Side-chain replacements in a minibinder against a CYTH domain-containing protein

The target was a CYTH domain-containing protein from Eubacteriales.

Target sequence: MSIEVELKLKIRDKAEITASLKQLGFTEEELVVETDTYYTAAHHDFAALDEALRIRTVENLHTKEQSAVITYKGAKLDQTSMTRKELETEIGDAETGREILEYIGFVPVPPVEKQRQYWKNGTITACVDNVKGLGDYLELEILADEEAQREEALEKLERILNQLGYCMQDTTRTSYLSMLMCRQQAKE

Starting binder sequence: RLLAGGVTEDQLKDMLKDFLEDRFGLDDDDFEINDDLFDGNPDNEVYKQSESTFLDDDDDTFLMLAFVYRGNIINAVINSDGNVLLFLQPPV

The two are predicted to dock like this:
Amino acid sequence: MSIEVELKLKIRDKAEITASLKQLGFTEEELVVETDTYYTAAHHDFAALDEALRIRTVENLHTKEQSAVITYKGAKLDQTSMTRKELETEIGDAETGREILEYIGFVPVPPVEKQRQYWKNGTITACVDNVKGLGDYLELEILADEEAQREEALEKLERILNQLGYCMQDTTRTSYLSMLMCRQQAKE
Amino acid sequence: RLLAGGVTEDQLKDMLKDFLEDRFGLDDDDFEINDDLFDGNPDNEVYKQSESTFLDDDDDTFLMLAFVYRGNIINAVINSDGNVLLFLQPPV
């Protein structure tokens, strides 16, 4: 089972990052709008169970194709693993999926919407994002075959990050939802 | 008591009051949130209906409380840093 090793950071100049990614051999891929809605419920303690339930919608901005998927993320397999069971399937209509969940007591969390430009170089994916309400971010990720390779994968990502003009100190583990909540509170 | 991220029940009560005043056009003199808000007594004009928790993609944890006012559900989401977001739950 592969694991994802990833970094996330705010970027200063989207055009500069785009030019740097091209220079490093990344190939431009899809451009999409992704909207993520997580769910909670009084009858299911997701955080205590270390589980998550999400509906994601995706619009491809070139083809105008739209899709929706529902995802269950299970608890980490043990205390040392970052790996979770993930179950994911397409659904025909995101609104109907939402209503089904709400009629049985699930509550949607405010969604996170972002425009995402994919870039790929071998096993490495770079996502240049504009997150609605937050601005421009970069995510770098690489799949590792197993947990033992996590440190090597992270070193590869750090080298790319440095080549892009950033350092590990620029990265954050804060979620976009938490960032949005912080921004909303500051405006009030 | 402390809820999440250092947010107290009194702090959330004040935020909920401000939210209700803004969204329903109320002023200070027209309604009051009772001290037993968090006991969930449905005879009160405003009461806590439920608590729940969730995780997002980055494994941040969040506490959500649901309050009822005149049949409307108001959710409060609190993250581990003490940021609070209130929103009106749309009807099904």

All structures and changes in binding described here were predicted by computation, and none was checked by experiment.

The first design, D58→Y + V84→F, was predicted to bind far more weakly than the starting binder. In the starting complex, the binder's loop residue D58 formed a salt bridge with target K8, despite lying near the like charge of target E6, and the backbone of binder V84 hydrogen-bonded to target Q185. The variant could not be placed reliably on the target. Loss of the salt bridge was a plausible cause, but the two replacements were not tested separately.

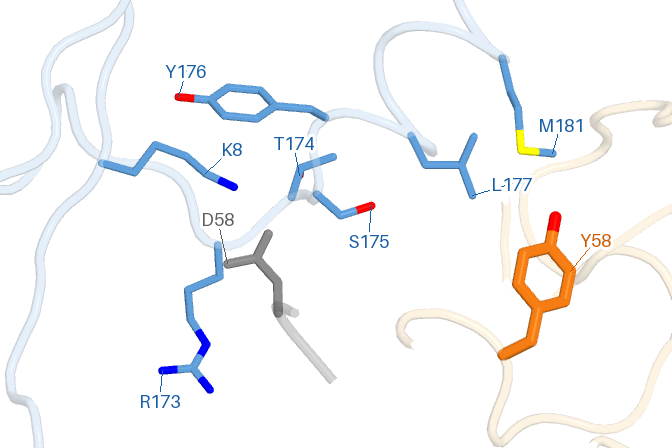
D58→Y overlaid on the earlier pose near target K8 and S175, with the old side chain in gray, the new one in orange and target residues in blue. The close-ups each come from a single predicted structure, whose polar contacts are dashed; the text counts only contacts that most of the models share.

Predicted affinity was also far lower for F54→M + D57→S + N83→Q. On the binder's first strand, F54 had rested against target T40, V109 and L177. In the loop that followed, D57 had formed salt bridges with target R54 and K73, while N83, on the fourth strand, had hydrogen-bonded to target Q185. No dependable complex emerged, so the new contacts were unknown, although serine could not have supplied the charge that paired with the two basic residues.

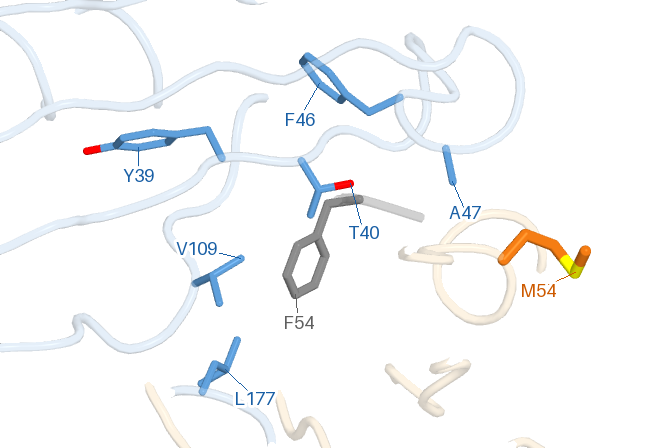
F54→M superimposed on the earlier pose, with target T40, V109 and L177.

The combination F54→S + D57→E + L85→Y was predicted to be strongly deleterious, and its binding mode was uncertain. Serine removed the aromatic ring at binder position 54, glutamate kept the charge at 57 on a longer side chain, and tyrosine added bulk where L85 had met target P110 and M181. Preserving the loop's charge was therefore not enough in this combination.

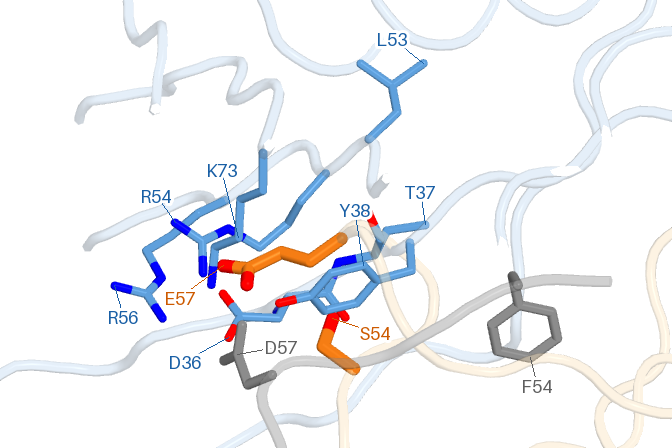
F54→S + D57→E overlaid on the earlier pose, with target Y38, R54, R56 and K73.

With S52→F + L55→D, both on the first strand, the design was predicted to bind more weakly. Phenylalanine extended the contact to target A42 but gave up the serine's hydrogen bond to target T40. Binder L55 had lain against target A47, D50 and E51, whereas aspartate touched only A47, perhaps because the two acidic residues repelled it. Between the replacements, binder T53 lost its hydrogen bonds to target T40, D45 and A47, suggesting that this stretch of strand was less well seated.

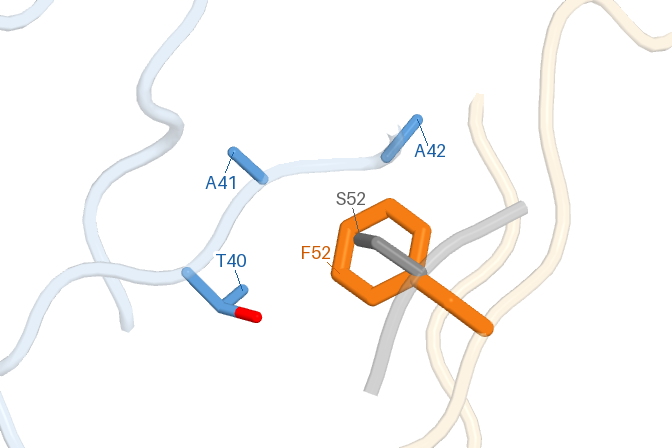
S52→F beside target T40, A41 and A42.

The pair T53→S + L86→F was predicted to be beneficial and became the running best. Serine retained the backbone hydrogen bond to target T40 and the hydrogen bond to target D45, but lacked the threonine's contacts with target A47. Position 86, on the binder's fourth strand, made no persistent contact with the target as either leucine or phenylalanine. The contacts did not explain the gain, and both replacements were carried forward.

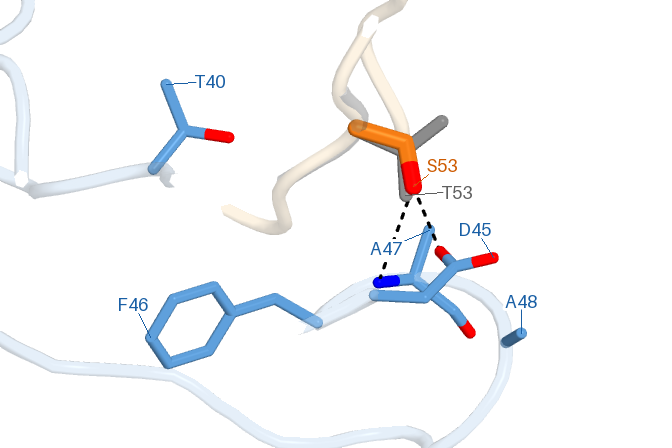
T53→S with target T40, D45 and A47.

On this background, M15→E + L26→D + L85→A lowered predicted affinity. Binder position 15, in the first helix, only grazed target Q185 before and after, and loop position 26 had no stable contact with the target. The clearest change was at 85, where alanine still touched target M181 but no longer reached P110. Binder D57 also lost its backbone hydrogen bond to target Y38. Reduced hydrophobic packing was a reasonable explanation, though this design alone could not establish it.

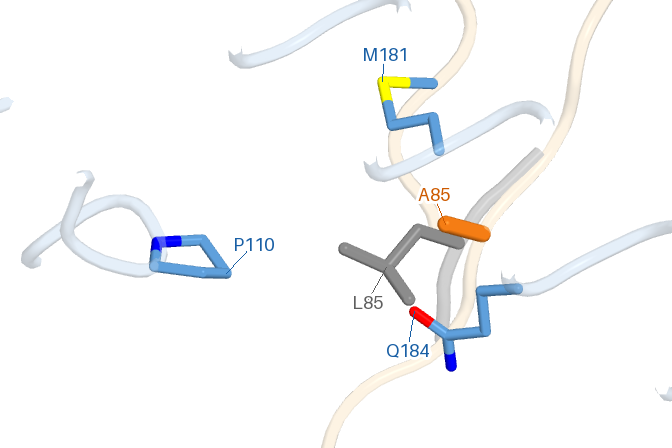
L85→A near target P110, M181 and Q184.

The design carrying E51→P + S52→N + D58→F was predicted to bind far more weakly than the running best. It adopted a different pose, in which neither N52 nor F58 of the binder held a lasting contact, so the hydrogen bond to target T40 and the salt bridge to target K8 were gone. Position 51 now brushed target Q169 instead of A42. Proline may have distorted the first strand, but this was also the second large loss to involve an aromatic residue in place of D58.

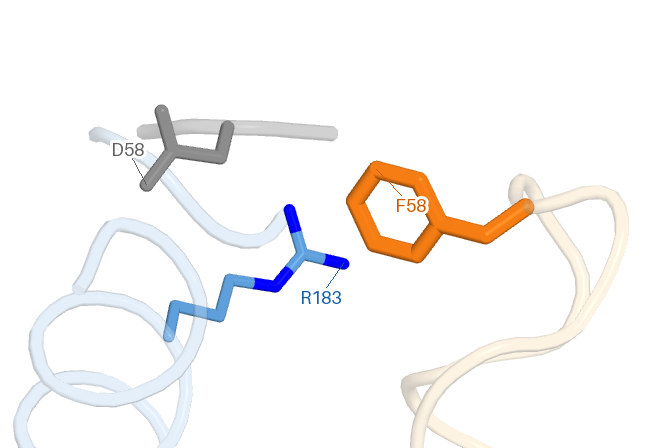
D58→F near target R183, with the old binder superimposed on the new pose.

Tested alone, M15→E was predicted to be neutral and was not retained. Glutamate, like methionine, made only a glancing contact with target Q185. The earlier loss with M15→E + L26→D + L85→A thus probably arose from one or both of the other replacements.

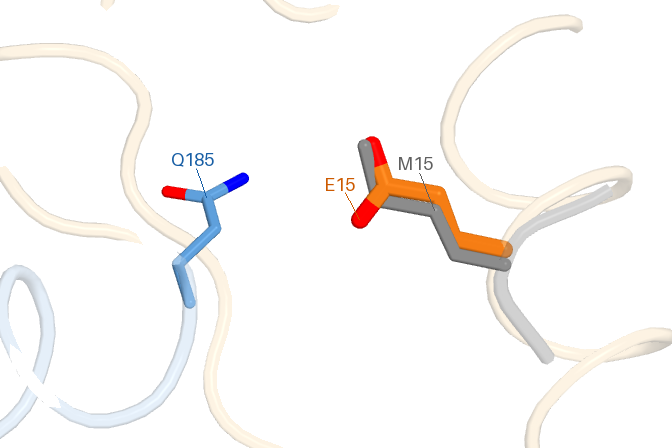
M15→E beside target Q185.

Predicted affinity was higher with D22→E + D60→E + T61→S, which became the running best. On the binder's second strand, E60 preserved the aspartate's hydrogen bonds to target S175 and S178, including one to the S175 backbone. Helical position 22 still had no consistent target contact, and position 61 remained at the fringe of target A47. The differences lay elsewhere: the backbone of binder S53 gained hydrogen bonds to target D45 and A47, and binder F62 gained contact with target S178, while binder S52 lost its packing against target T40 and A41. The three conservative replacements may together have adjusted how the strands sat, but none could be credited individually.

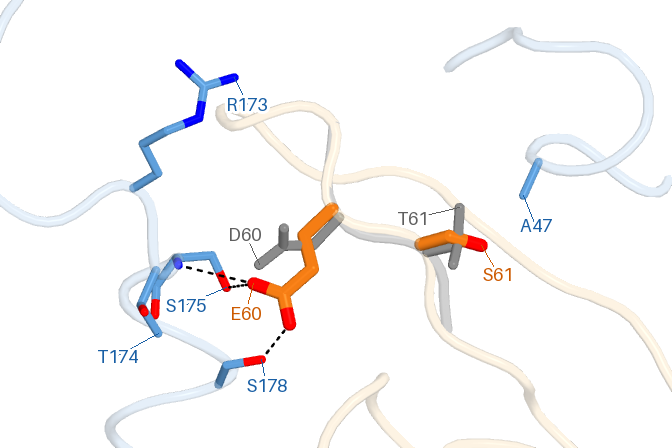
D60→E + T61→S with target A47, S175 and S178.

The replacements D56→Y + D57→N + I78→L were predicted to be highly deleterious. Binder D56 had lain against target Y38 and hydrogen-bonded to target S175, and D57 had combined hydrogen bonds to Y38 with salt bridges to target R54 and K73. I78, on the binder's third strand, had scarcely reached target M181. No reliable pose was obtained. Removing two adjacent carboxylates beside a basic part of the target seemed a likelier cause than the exchange of isoleucine for leucine.

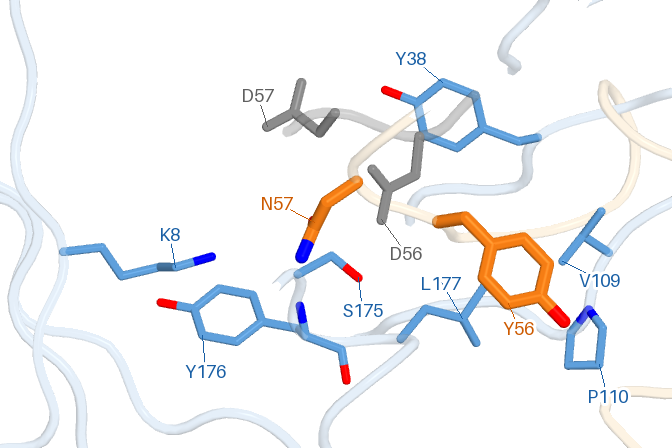
D56→Y + D57→N overlaid on the earlier pose, with target K8, Y38, S175 and L177.

With F62→Y + F87→L, predicted affinity was lower. The tyrosine, on the binder's second strand, stayed against target L177 and M181 and added hydrogen bonds to target S175 and S178. Leucine on the fourth strand still met target P110, but binder D57 lost its packing against target Y38. The extra hydrogen bonds brought no net benefit, possibly because burying a hydroxyl carried a desolvation cost or because leucine covered the proline less well than a ring.

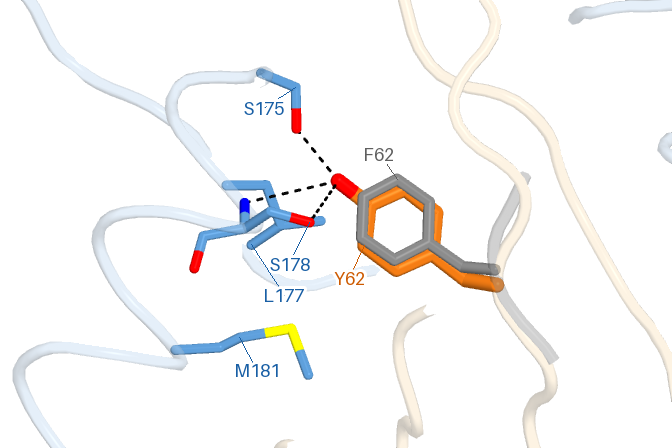
F62→Y among target S175, L177, S178 and M181.

The next design, D56→K + L85→F + F87→Y, was predicted to bind much more weakly. Lysine stayed against target Y38 but lost the hydrogen bond to target S175, and it placed a positive charge at the start of the binder's acidic run. The two aromatic residues kept the earlier contacts, with F85 also reaching target Q184. Despite some added packing elsewhere, binder S53 lost its hydrogen bonds to target D45 and F46. Either the charge reversal or a shift imposed by the larger side chains could have been responsible.

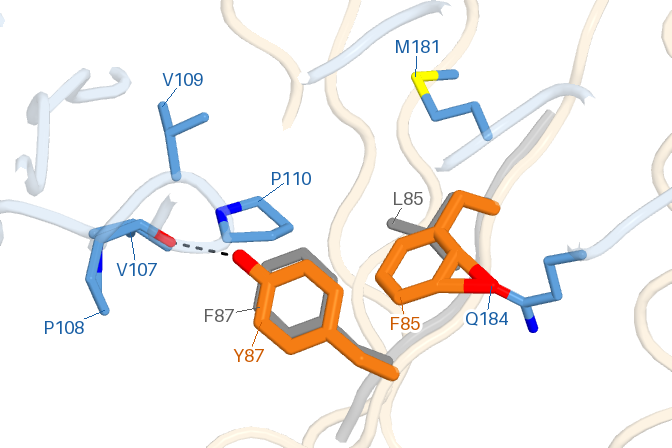
L85→F + F87→Y with target P110, M181 and Q184.

The single replacement L85→A was predicted to be deleterious. As before, alanine kept contact with target M181 and lost P110. Binder S53 also gave up backbone hydrogen bonds to target D45 and A47, although binder S52 regained its packing against target T40 and A41. This design isolated the cost of shortening position 85 and suggested that leucine was useful because it spanned two nonpolar target residues.

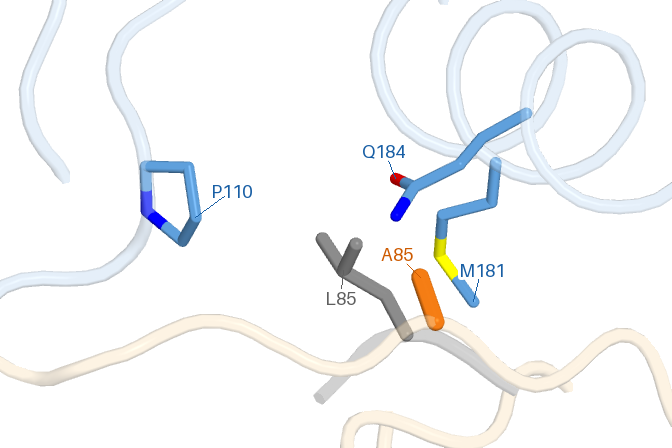
L85→A with target P110, M181 and Q184.

For S52→N + E60→L + F62→H, predicted affinity was far lower. Asparagine maintained a hydrogen bond to target T40, and histidine remained against target L177 and M181 while hydrogen-bonding to S178. Leucine at 60, however, touched only target T174 and could make none of the glutamate's hydrogen bonds to target S175 and S178. Binder D56 also shifted its packing from target Y38 to L177. The lost hydrogen bonds offered the simplest explanation, though a more polar ring at 62 may have contributed.

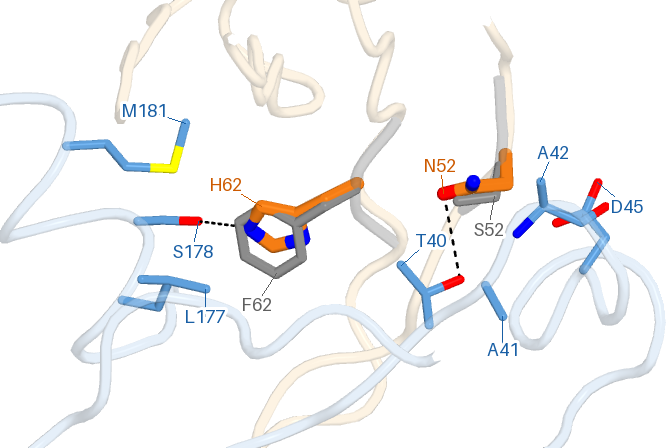
S52→N + F62→H with target T40, A41, L177, S178 and M181.

The replacement L55→I was predicted to be neutral, leaving the running best unchanged. Isoleucine met target A47 and D50 as leucine had. Binder S52 gained packing against target T40 and A41, while binder S53 lost its backbone hydrogen bond to target A47. Position 55 appeared to tolerate different branching in a nonpolar side chain of the same size.

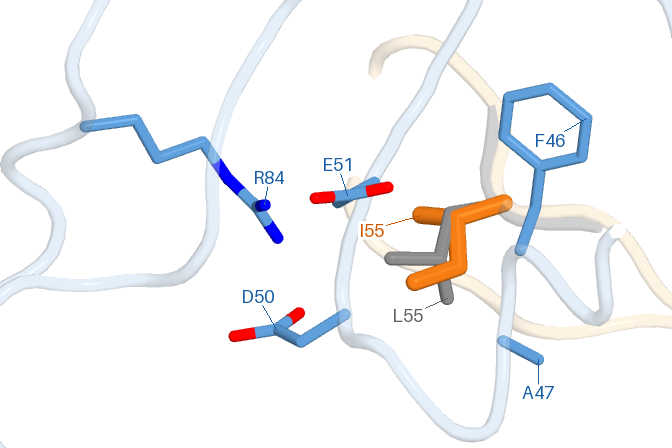
L55→I beside target A47, D50 and E51.

With M64→A, the design was predicted to bind more tightly and became the running best. This second-strand methionine had touched target T40 and V107, whereas alanine touched only T40. The neighbouring first strand adjusted: F54 gained contact with target Y38, L55 reached target E51, and S52 hydrogen-bonded to the backbone of target A41, while S52 and S53 lost their hydrogen bonds to target T40. Because the replacement was made alone, the gain could be assigned to it. The smaller side chain probably gave the first strand room to settle against the target.

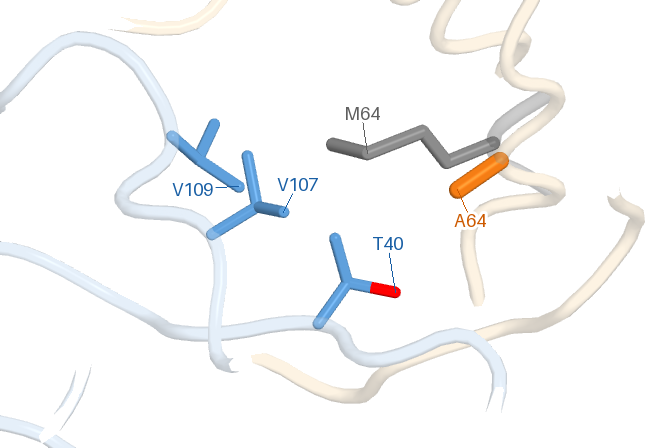
M64→A near target T40, V107 and V109.

The pair F54→P + F87→L was predicted to be severely deleterious. In the running best, binder F54 lay among target Y38, T40, V109 and L177, and binder F87 covered the target loop from V107 to P110. The variant had no well-defined placement. It lacked both rings, and proline also removed a backbone hydrogen-bond donor from a strand. Every design that altered either phenylalanine was a poorer predicted binder, although neither was ever replaced alone.

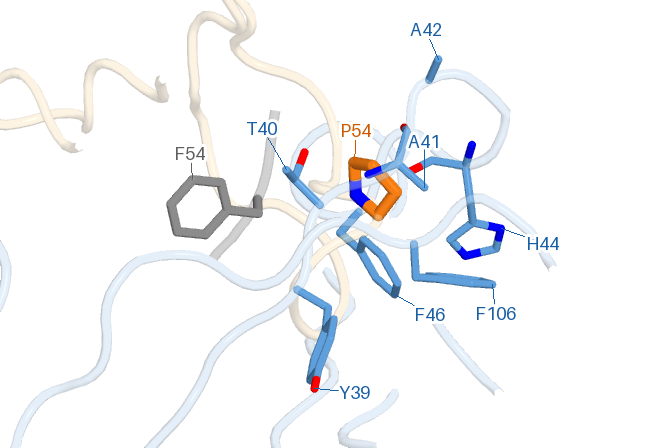
F54→P superimposed on the earlier pose, with target Y39, T40 and F46.

The best design overall carried D22→E + T53→S + D60→E + T61→S + M64→A + L86→F. It was a far better predicted binder than the starting sequence, and its interface was modelled with confidence.

Final binder sequence: RLLAGGVTEDQLKDMLKDFLEERFGLDDDDFEINDDLFDGNPDNEVYKQSESSFLDDDDESFLALAFVYRGNIINAVINSDGNVLFFLQPPV

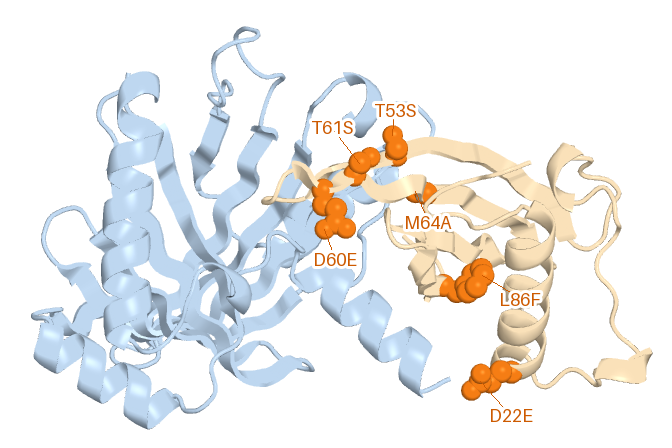
The whole final complex, with the target in pale blue, the binder in pale orange and side chains that differ from the start as orange spheres.

Taken together, the predictions favored a binder with an acidic run at positions 56 to 60. D57 paired with target R54, R56 and K73, D58 with target K8, and D59 with target K76 and R84. On either side, D56 hydrogen-bonded to target S175, and E60 to both S175 and S178. Every design that removed a carboxylate from this run had far lower predicted affinity, though each also carried other replacements and D59 was never varied.

The predictions also favored substantial nonpolar side chains on the binder's strands: phenylalanine at 54 against target Y38, V109 and L177, phenylalanine at 62 against target L177 and M181, leucine at 85 across target P110 and M181, and phenylalanine at 87 along target V107 to P110. Leucine or isoleucine suited position 55. Near target T40, small residues were preferred, with alanine at 64 and serines at 52 and 53, where the first strand hydrogen-bonded to target A41 and D45 to A47. The clearest change to avoid was shortening L85 to alanine. On the less direct evidence of combined replacements, the predictions also disfavored neutralizing or reversing charges in the acidic run, replacing the interface phenylalanines, placing an acid at 55 and introducing proline into the first strand.